Changing a nanobody against a DUF3168 domain-containing protein

The target is a DUF3168 domain-containing protein: MRACSKSRPAKPYLVERHARKGGPIMTSAAAELQRAIHATLTGAEDVVRLLGGPHVHDMAPERARYPYVTIGRTSVYDWSTSDDAGTEHLVTLHAWSQARGKAECQAVLEAAGKALEGFSPDLEGHRVVGFFREFAEVNYDPEMQLQHGLMRFRALVEEQAETV

The starting nanobody, numbered sequentially along its chain, is: QVKLQESGGGLVQPGGSLRLSCASSVPGLPMEDVGWYRQAPGKQRELVAGIIERRTIVYADSVKGRFTISRDDAKNTVFLQMNSLTTEDTAVYYCNAVFNIDGVYLAYWGQGTQVTVSS

Predicted complex (target, then binder):
Amino acid sequence: MRACSKSRPAKPYLVERHARKGGPIMTSAAAELQRAIHATLTGAEDVVRLLGGPHVHDMAPERARYPYVTIGRTSVYDWSTSDDAGTEHLVTLHAWSQARGKAECQAVLEAAGKALEGFSPDLEGHRVVGFFREFAEVNYDPEMQLQHGLMRFRALVEEQAETV
Amino acid sequence: QVKLQESGGGLVQPGGSLRLSCASSVPGLPMEDVGWYRQAPGKQRELVAGIIERRTIVYADSVKGRFTISRDDAKNTVFLQMNSLTTEDTAVYYCNAVFNIDGVYLAYWGQGTQVTVSS
Repeated sequence: MRACSKSRPAKPYLVERHARKGGPIMTSAAAELQRAIHATLTGAEDVVRLLGGPHVHDMAPERARYPYVTIGRTSVYDWSTSDDAGTEHLVTLHAWSQARGKAECQAVLEAAGKALEGFSPDLEGHRVVGFFREFAEVNYDPEMQLQHGLMRFRALVEEQAETV
Repeated sequence: QVKLQESGGGLVQPGGSLRLSCASSVPGLPMEDVGWYRQAPGKQRELVAGIIERRTIVYADSVKGRFTISRDDAKNTVFLQMNSLTTEDTAVYYCNAVFNIDGVYLAYWGQGTQVTVSS
């Protein structure tokens, strides 16, 4: 049977919870990871202060208050070789700012990165064994007329087959 | 099933250049993200260069100005041009690409290609 995981804008389909070589995997780990990241960011005083509220979303809001953060699409791959039970998740955060310069967006990314330092969430049936920032960049988006921050994390997740 | 194949590695002297290629086995399926990573012996794998969401280019600080990532959508291939190489660039280089398959974003790794910078 498949574990349910939801990532936007792509609908995650349910993936059977057996590690599979070379095939698509859907796991509940991606959904739990996204919820844990959201909870961490909205619980971080510096992040909430810089955003002027807990403006962390899983989809761009129709009527945005700036600045805000979205937890973007999550990419999942089967890291399994020789039946190691694990997945690797690429999670991208987006920050959006109306400021004329990059400083506000950079501060939001820095606060979010700091909030996620040592990130070790309690994921039911899953263990985060690595969580690393890969990059962070701020660029002006001329079509949106917004400063756009991108920050990507890589999460290494181990599947726990048994409950003790 | 998507497969990625790196090529273009080899032995080169310091100051030299190499061009790496990563070809996807799935014609007509765009790479939503693609990146070059490297891993030297005893070190963790690190991102070298990437094209994120088909357009945003990022570079590690250690390679800015020396390396250039590019893509040829017609050949479904991504490249890494590496100039002014030093011994610190010695590593296995891996391609990692993300595809939208049936509404799910899935990432795949290539097998890697060795780059050795030695006098």

However plausible they look, all structures and binding effects described here are computed, not measured.

1. Variant A107D has lower predicted target affinity than the starting design. Binder A107, in CDR3, forms a backbone hydrogen bond with target V76 and rests against target Y77. Aspartate keeps that bond and adds hydrogen bonding to the nearby target backbone, but the pose shifts and its charge lies near target E88. Without a positive partner, that charge probably costs more than the new bonds repay.

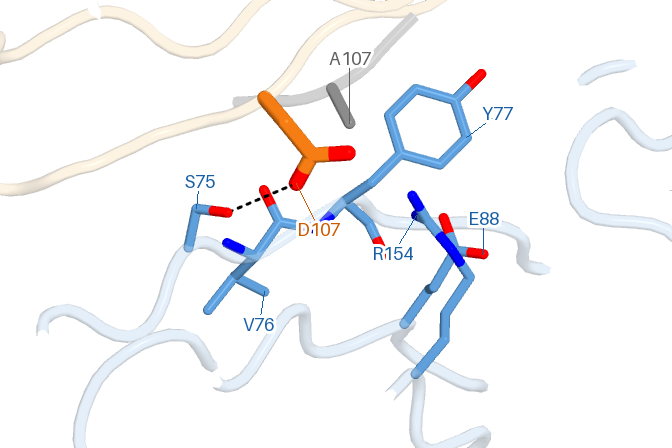
A107D beside target V76, Y77 and E88, with the old side chain gray, the new one orange and target residues blue. The close-ups each come from a single predicted structure, whose polar contacts are dashed; the description keeps to bonds found in a majority of the models.

2. Under D33A+N96W+Y105K+A107I, predicted affinity for the target goes down sharply. Alanine removes the CDR1 charge that pairs with target R73 and R152, while lysine replaces a CDR3 ring lying against target R73 and S75. Binder positions 96 and 107 also gain bulk. No reliable pose emerges, and no single substitution can be blamed.

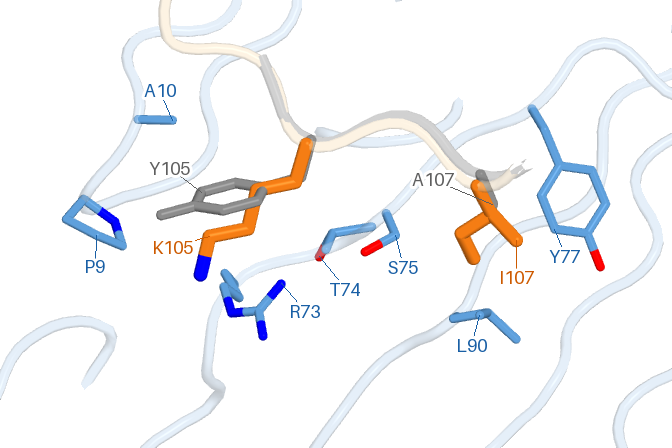
Y105K and A107I, overlaid on the earlier pose, near target R73, S75 and Y77.

3. For this binder, V98Q+Y105D is predicted to hinder binding. In CDR3, glutamine keeps valine's contact with target S75 and adds a hydrogen bond to it. Binder D105, however, loses the tyrosine's packing and its backbone bond to target V76 as the pose shifts, a loss that plausibly outweighs the gain.

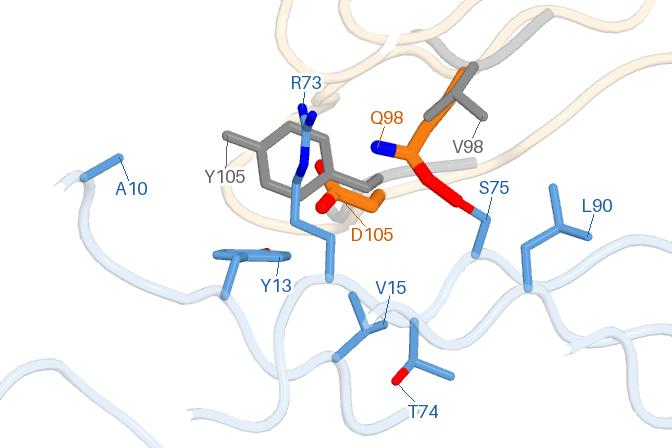
V98Q and Y105D near target R73, T74 and S75.

4. With D33Q+G103Y+V104D+Y105M, the modelled binder appears to bind much less tightly. Binder G103 and V104 have no lasting target contact to lose, whereas binder D33 and Y105 both engage target R73. Removing that charge and ring may be the cause, but the complex is too uncertain to tell.

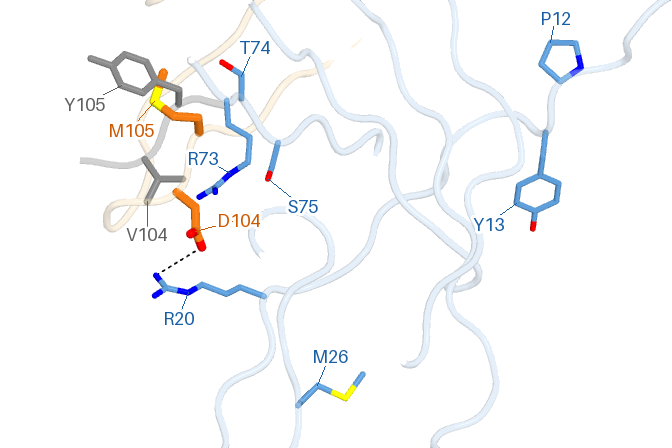
V104D and Y105M with target M26, R73 and S75.

5. D33R leaves the nanobody a weaker predicted binder. The salt bridges to target R73 and R152 disappear, and the binder adopts a different pose in which its new arginine meets target D141 and M144. A positive side chain probably suits the original, arginine-lined site poorly.

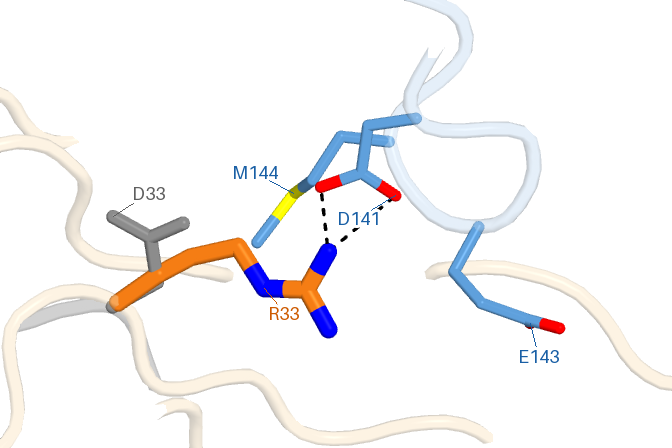
D33R near target D141, E143 and M144, with the old binder overlaid on the new pose.

6. Variant V98P+Y105N has far lower predicted affinity than the starting design, still the best so far. Both original residues lean on target S75. Proline may distort the CDR3 backbone, and asparagine lacks tyrosine's broad packing surface, though there is no dependable pose to confirm either explanation.

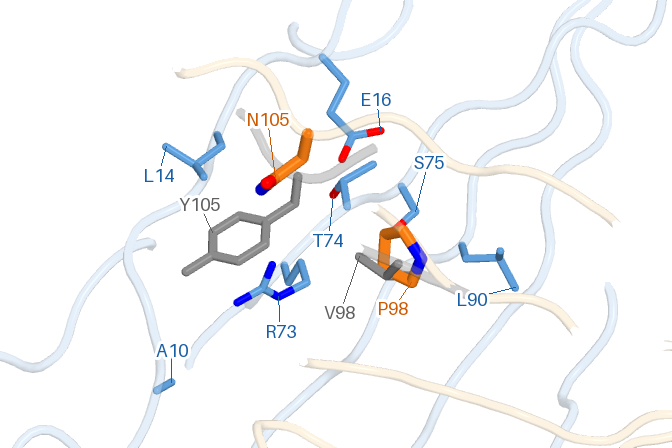
V98P and Y105N with target R73, T74 and S75.

7. Under V104E, predicted affinity goes up, and this becomes the best design so far. The pose shifts, but neither valine nor glutamate at this CDR3 position holds a consistent contact with the target. The contacts therefore do not explain the gain.

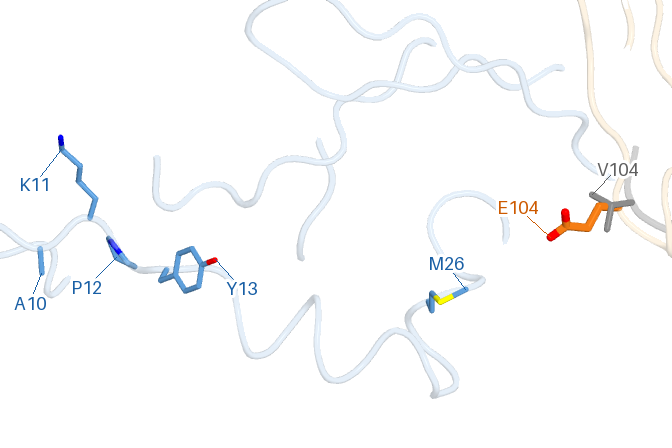
V104E with target K11, P12, Y13 and M26.

8. For this binder, I52M+A107E is predicted to help binding, and both substitutions are carried forward. Binder E107 keeps the backbone bond to target V76, lies against target Y77 and L90, and forms a salt bridge with target R154. That pairing may offset the nearby target E88, an advantage the shorter aspartate lacks. In CDR2, methionine retains target F135 but loses isoleucine's contacts with target L150 and R152, while binder E53 gains a salt bridge to target R73 in the shifted pose. The credit belongs to the pair.

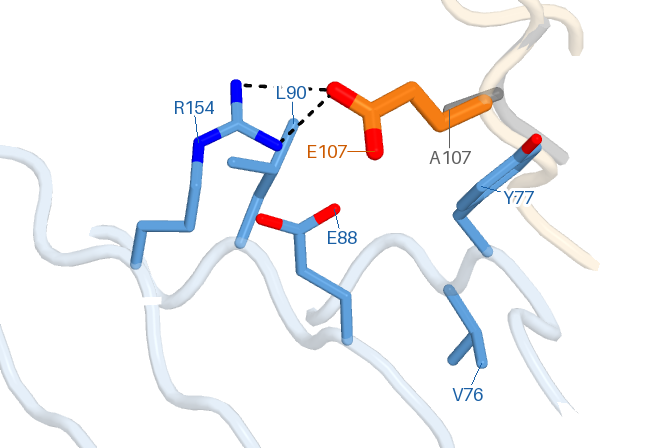
A107E near target Y77, E88 and R154, with the old binder overlaid on the new pose.

9. With M52I+E107P, the binder is expected to bind far less tightly. It cannot be placed reliably on the target. Isoleucine merely restores the starting residue, so proline is the likelier cause: it has neither a charge for target R154 nor an amide hydrogen for backbone pairing with the target strand at V76.

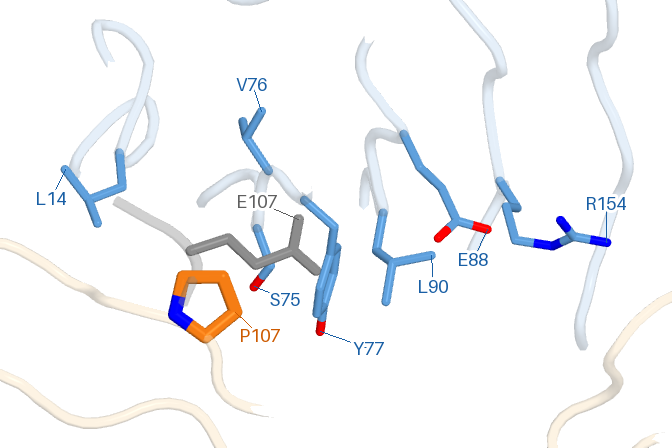
E107P with target V76, Y77 and R154.

10. V98S+E107V leaves the nanobody a much weaker binder in the prediction. Valine cannot keep the salt bridge to target R154, and serine puts a small polar group where binder V98 meets target S75. With no trustworthy pose, their separate effects remain unclear.

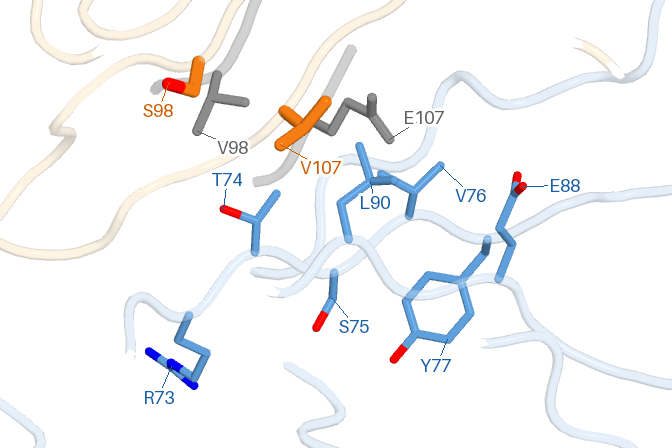
V98S and E107V with target S75, V76 and Y77.

11. Variant D33N+E53P+R55S+Y105F has far lower computed affinity than the best design so far. It removes the charges linking binder D33 to target R73 and R152, binder E53 to target R73, and binder R55 to target D141. These losses seem more serious than dropping tyrosine's hydroxyl, although the model settles on no convincing arrangement.

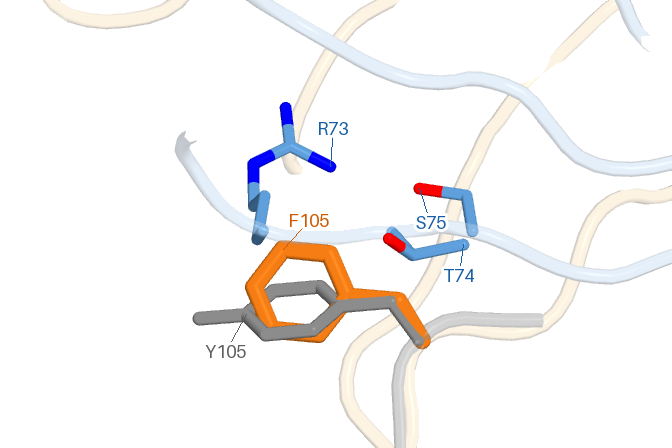
Y105F, overlaid on the earlier pose, beside target R73, T74 and S75.

12. Under E32L+R55N+T56L+E107Y, predicted affinity goes down. Binder L32, like the glutamate before it, only grazes target R73. Binder L56 adds contact with target N139, and binder Y107 spreads over the target strands and hydrogen-bonds to target E88. However, the salt bridges to target D141 and R154 are gone, suggesting that broader packing does not make up for them here.

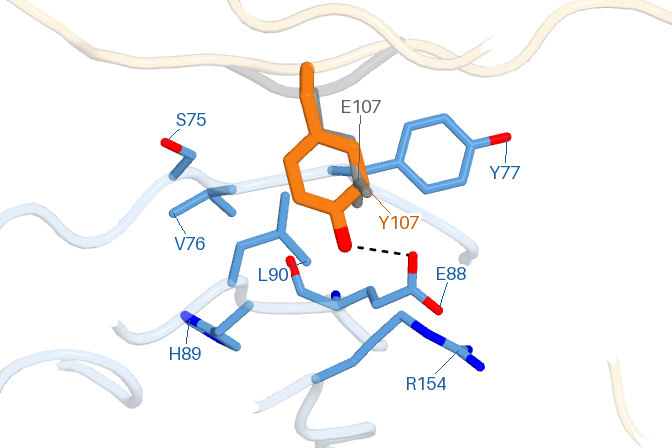
E107Y near target Y77, E88, L90 and R154, with the old binder overlaid on the new pose.

13. For this binder, E32G+M52I+T56F+V58L is predicted to help binding, and the whole set is kept. Where threonine touches only target L150, binder F56 also reaches target H94, W96 and H148, a ring-rich patch that should suit phenylalanine. Binder L58 keeps target F135 and trades target E137 for L150, binder position 52 moves from target F135 to R152, and binder G32 makes no stable contact. In the shifted pose, binder R55 and K64 gain salt bridges to target E143 and E137, respectively, while binder E53 loses its bridge to target R73. Better packing around CDR2 is a plausible explanation, but no substitution is tested alone.

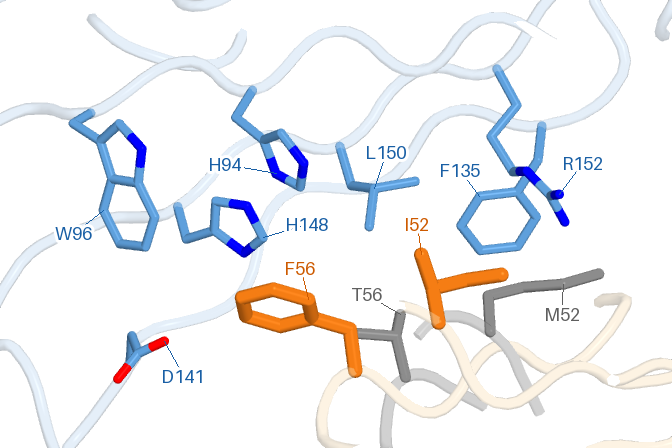
T56F and M52I with target H94, W96, F135, H148, L150 and R152.

14. With D33K, the modelled binder appears to bind much less tightly. Binder D33 only brushes target R152 in the best design so far, yet lysine leaves no credible pose. As with arginine at this position, repulsion from the target's arginines is a reasonable inference.

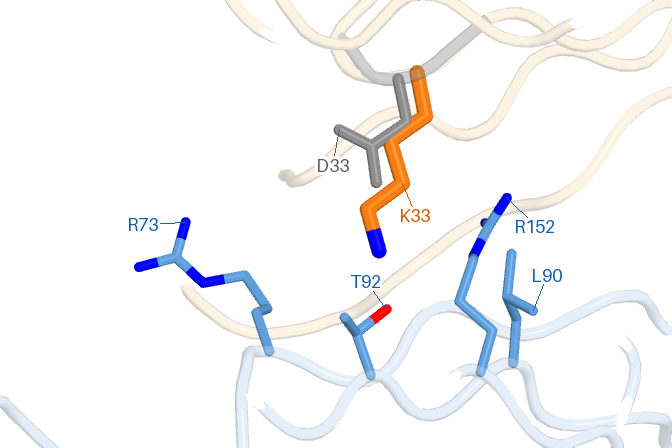
D33K, overlaid on the earlier pose, near target R73 and R152.

15. L106A leaves the nanobody a far weaker predicted binder. Both side chains at this CDR3 position only skim the target around V76, so local contacts do not explain the size of the drop. Binder L58 also loses contact with target L150, hinting that leucine at 106 may support the binding geometry indirectly.

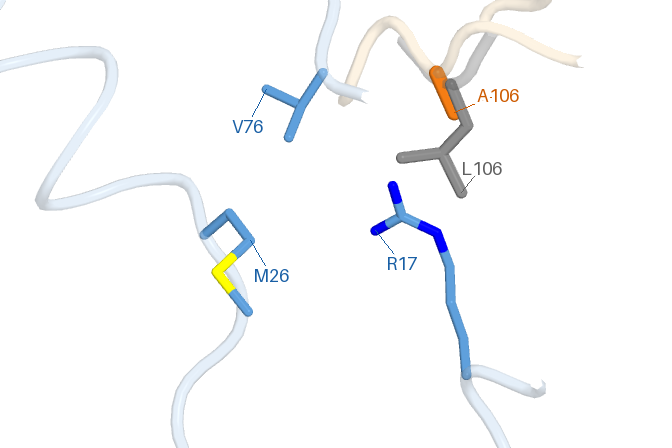
L106A with target R17, M26 and V76.

16. Variant E107D has lower predicted affinity than the best design so far. Aspartate preserves the backbone bond to target V76 and adds hydrogen bonds along that strand, but the salt bridge to target R154 is lost. Since the charge is unchanged, glutamate's extra reach is probably what matters.

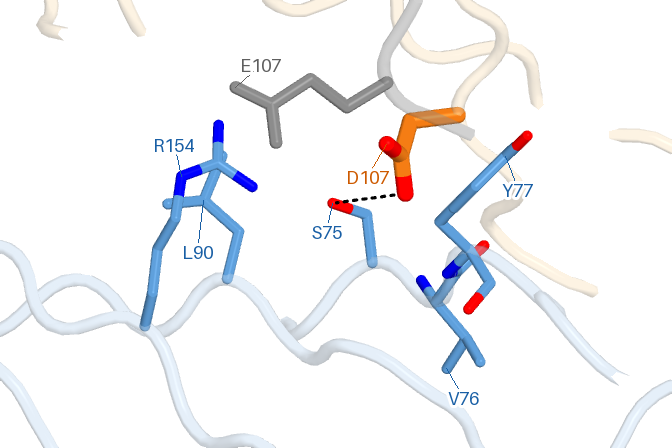
E107D beside target S75, V76, Y77 and R154.

17. Under V98A, predicted affinity goes up, and the substitution is retained. Alanine makes less contact with target S75 than valine does, while binder N100 gains a hydrogen bond to target R73. The smaller side chain may let CDR3 settle more favorably.

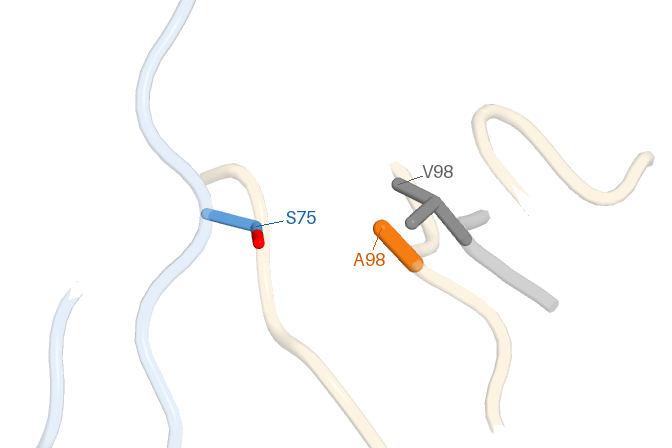
V98A beside target S75.

18. For this binder, R55K+L106H is predicted to hinder binding. Lysine preserves arginine's salt bridges to target D141 and E143, but histidine loses the packing that binder L106 now makes against target M26. The links from binder D33 to target R152 and from binder N100 to target R73 also disappear. Given L106A, the loss of leucine is the likelier cause, though the pair is not separated.

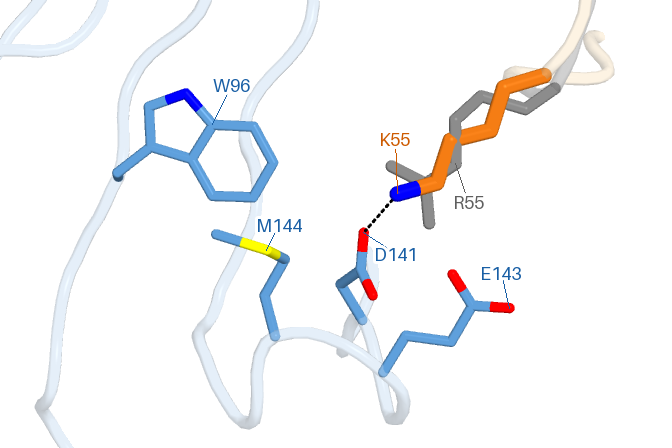
R55K near target W96, D141 and E143.

The best design overall carries E32G+T56F+V58L+V98A+V104E+A107E. Its interface is confidently modelled, and it is predicted to bind far better than the starting nanobody. Its sequence is: QVKLQESGGGLVQPGGSLRLSCASSVPGLPMGDVGWYRQAPGKQRELVAGIIERRFILYADSVKGRFTISRDDAKNTVFLQMNSLTTEDTAVYYCNAAFNIDGEYLEYWGQGTQVTVSS

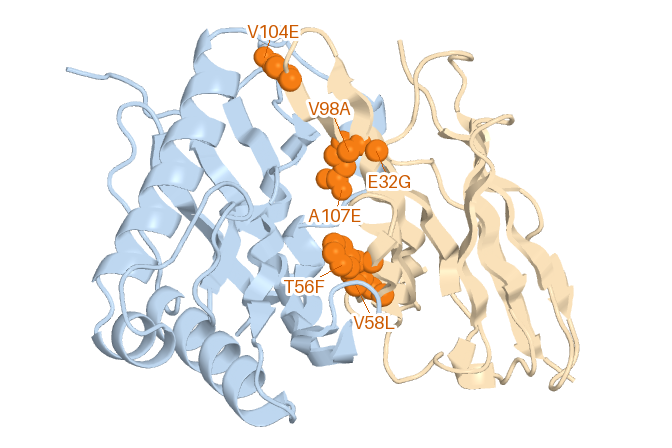
The whole final complex, with the target pale blue, the binder pale orange and side chains that differ from the start as orange spheres.

The predictions favor a binder whose CDR3 pairs backbone to backbone with target V76 through positions 105 and 107. Tyrosine at 105 covers target R73 and S75, and glutamate at 107 is long enough to reach target R154. They also favor a small alanine at binder position 98, leucine at 106 against target M26, and glutamate at 104, which hydrogen-bonds to target T27 in the final model.

Outside CDR3, the favored binder keeps an acidic D33 facing target R152 and a basic R55 facing target D141 and E143. Its aromatic F56 and aliphatic L58, supported only as part of a group, cover the target patch around W96, F135 and L150. Binder framework residues Y37, L47 and W109 contact the target surface formed by Y77, E134, F135 and R154, but are never varied. The predictions argue against a positive charge at binder position 33 and against shortening the side chain at 106 or 107. Less directly, because the evidence comes from combined substitutions, they also disfavor replacing binder Y105 or putting proline at binder positions 53, 98 or 107.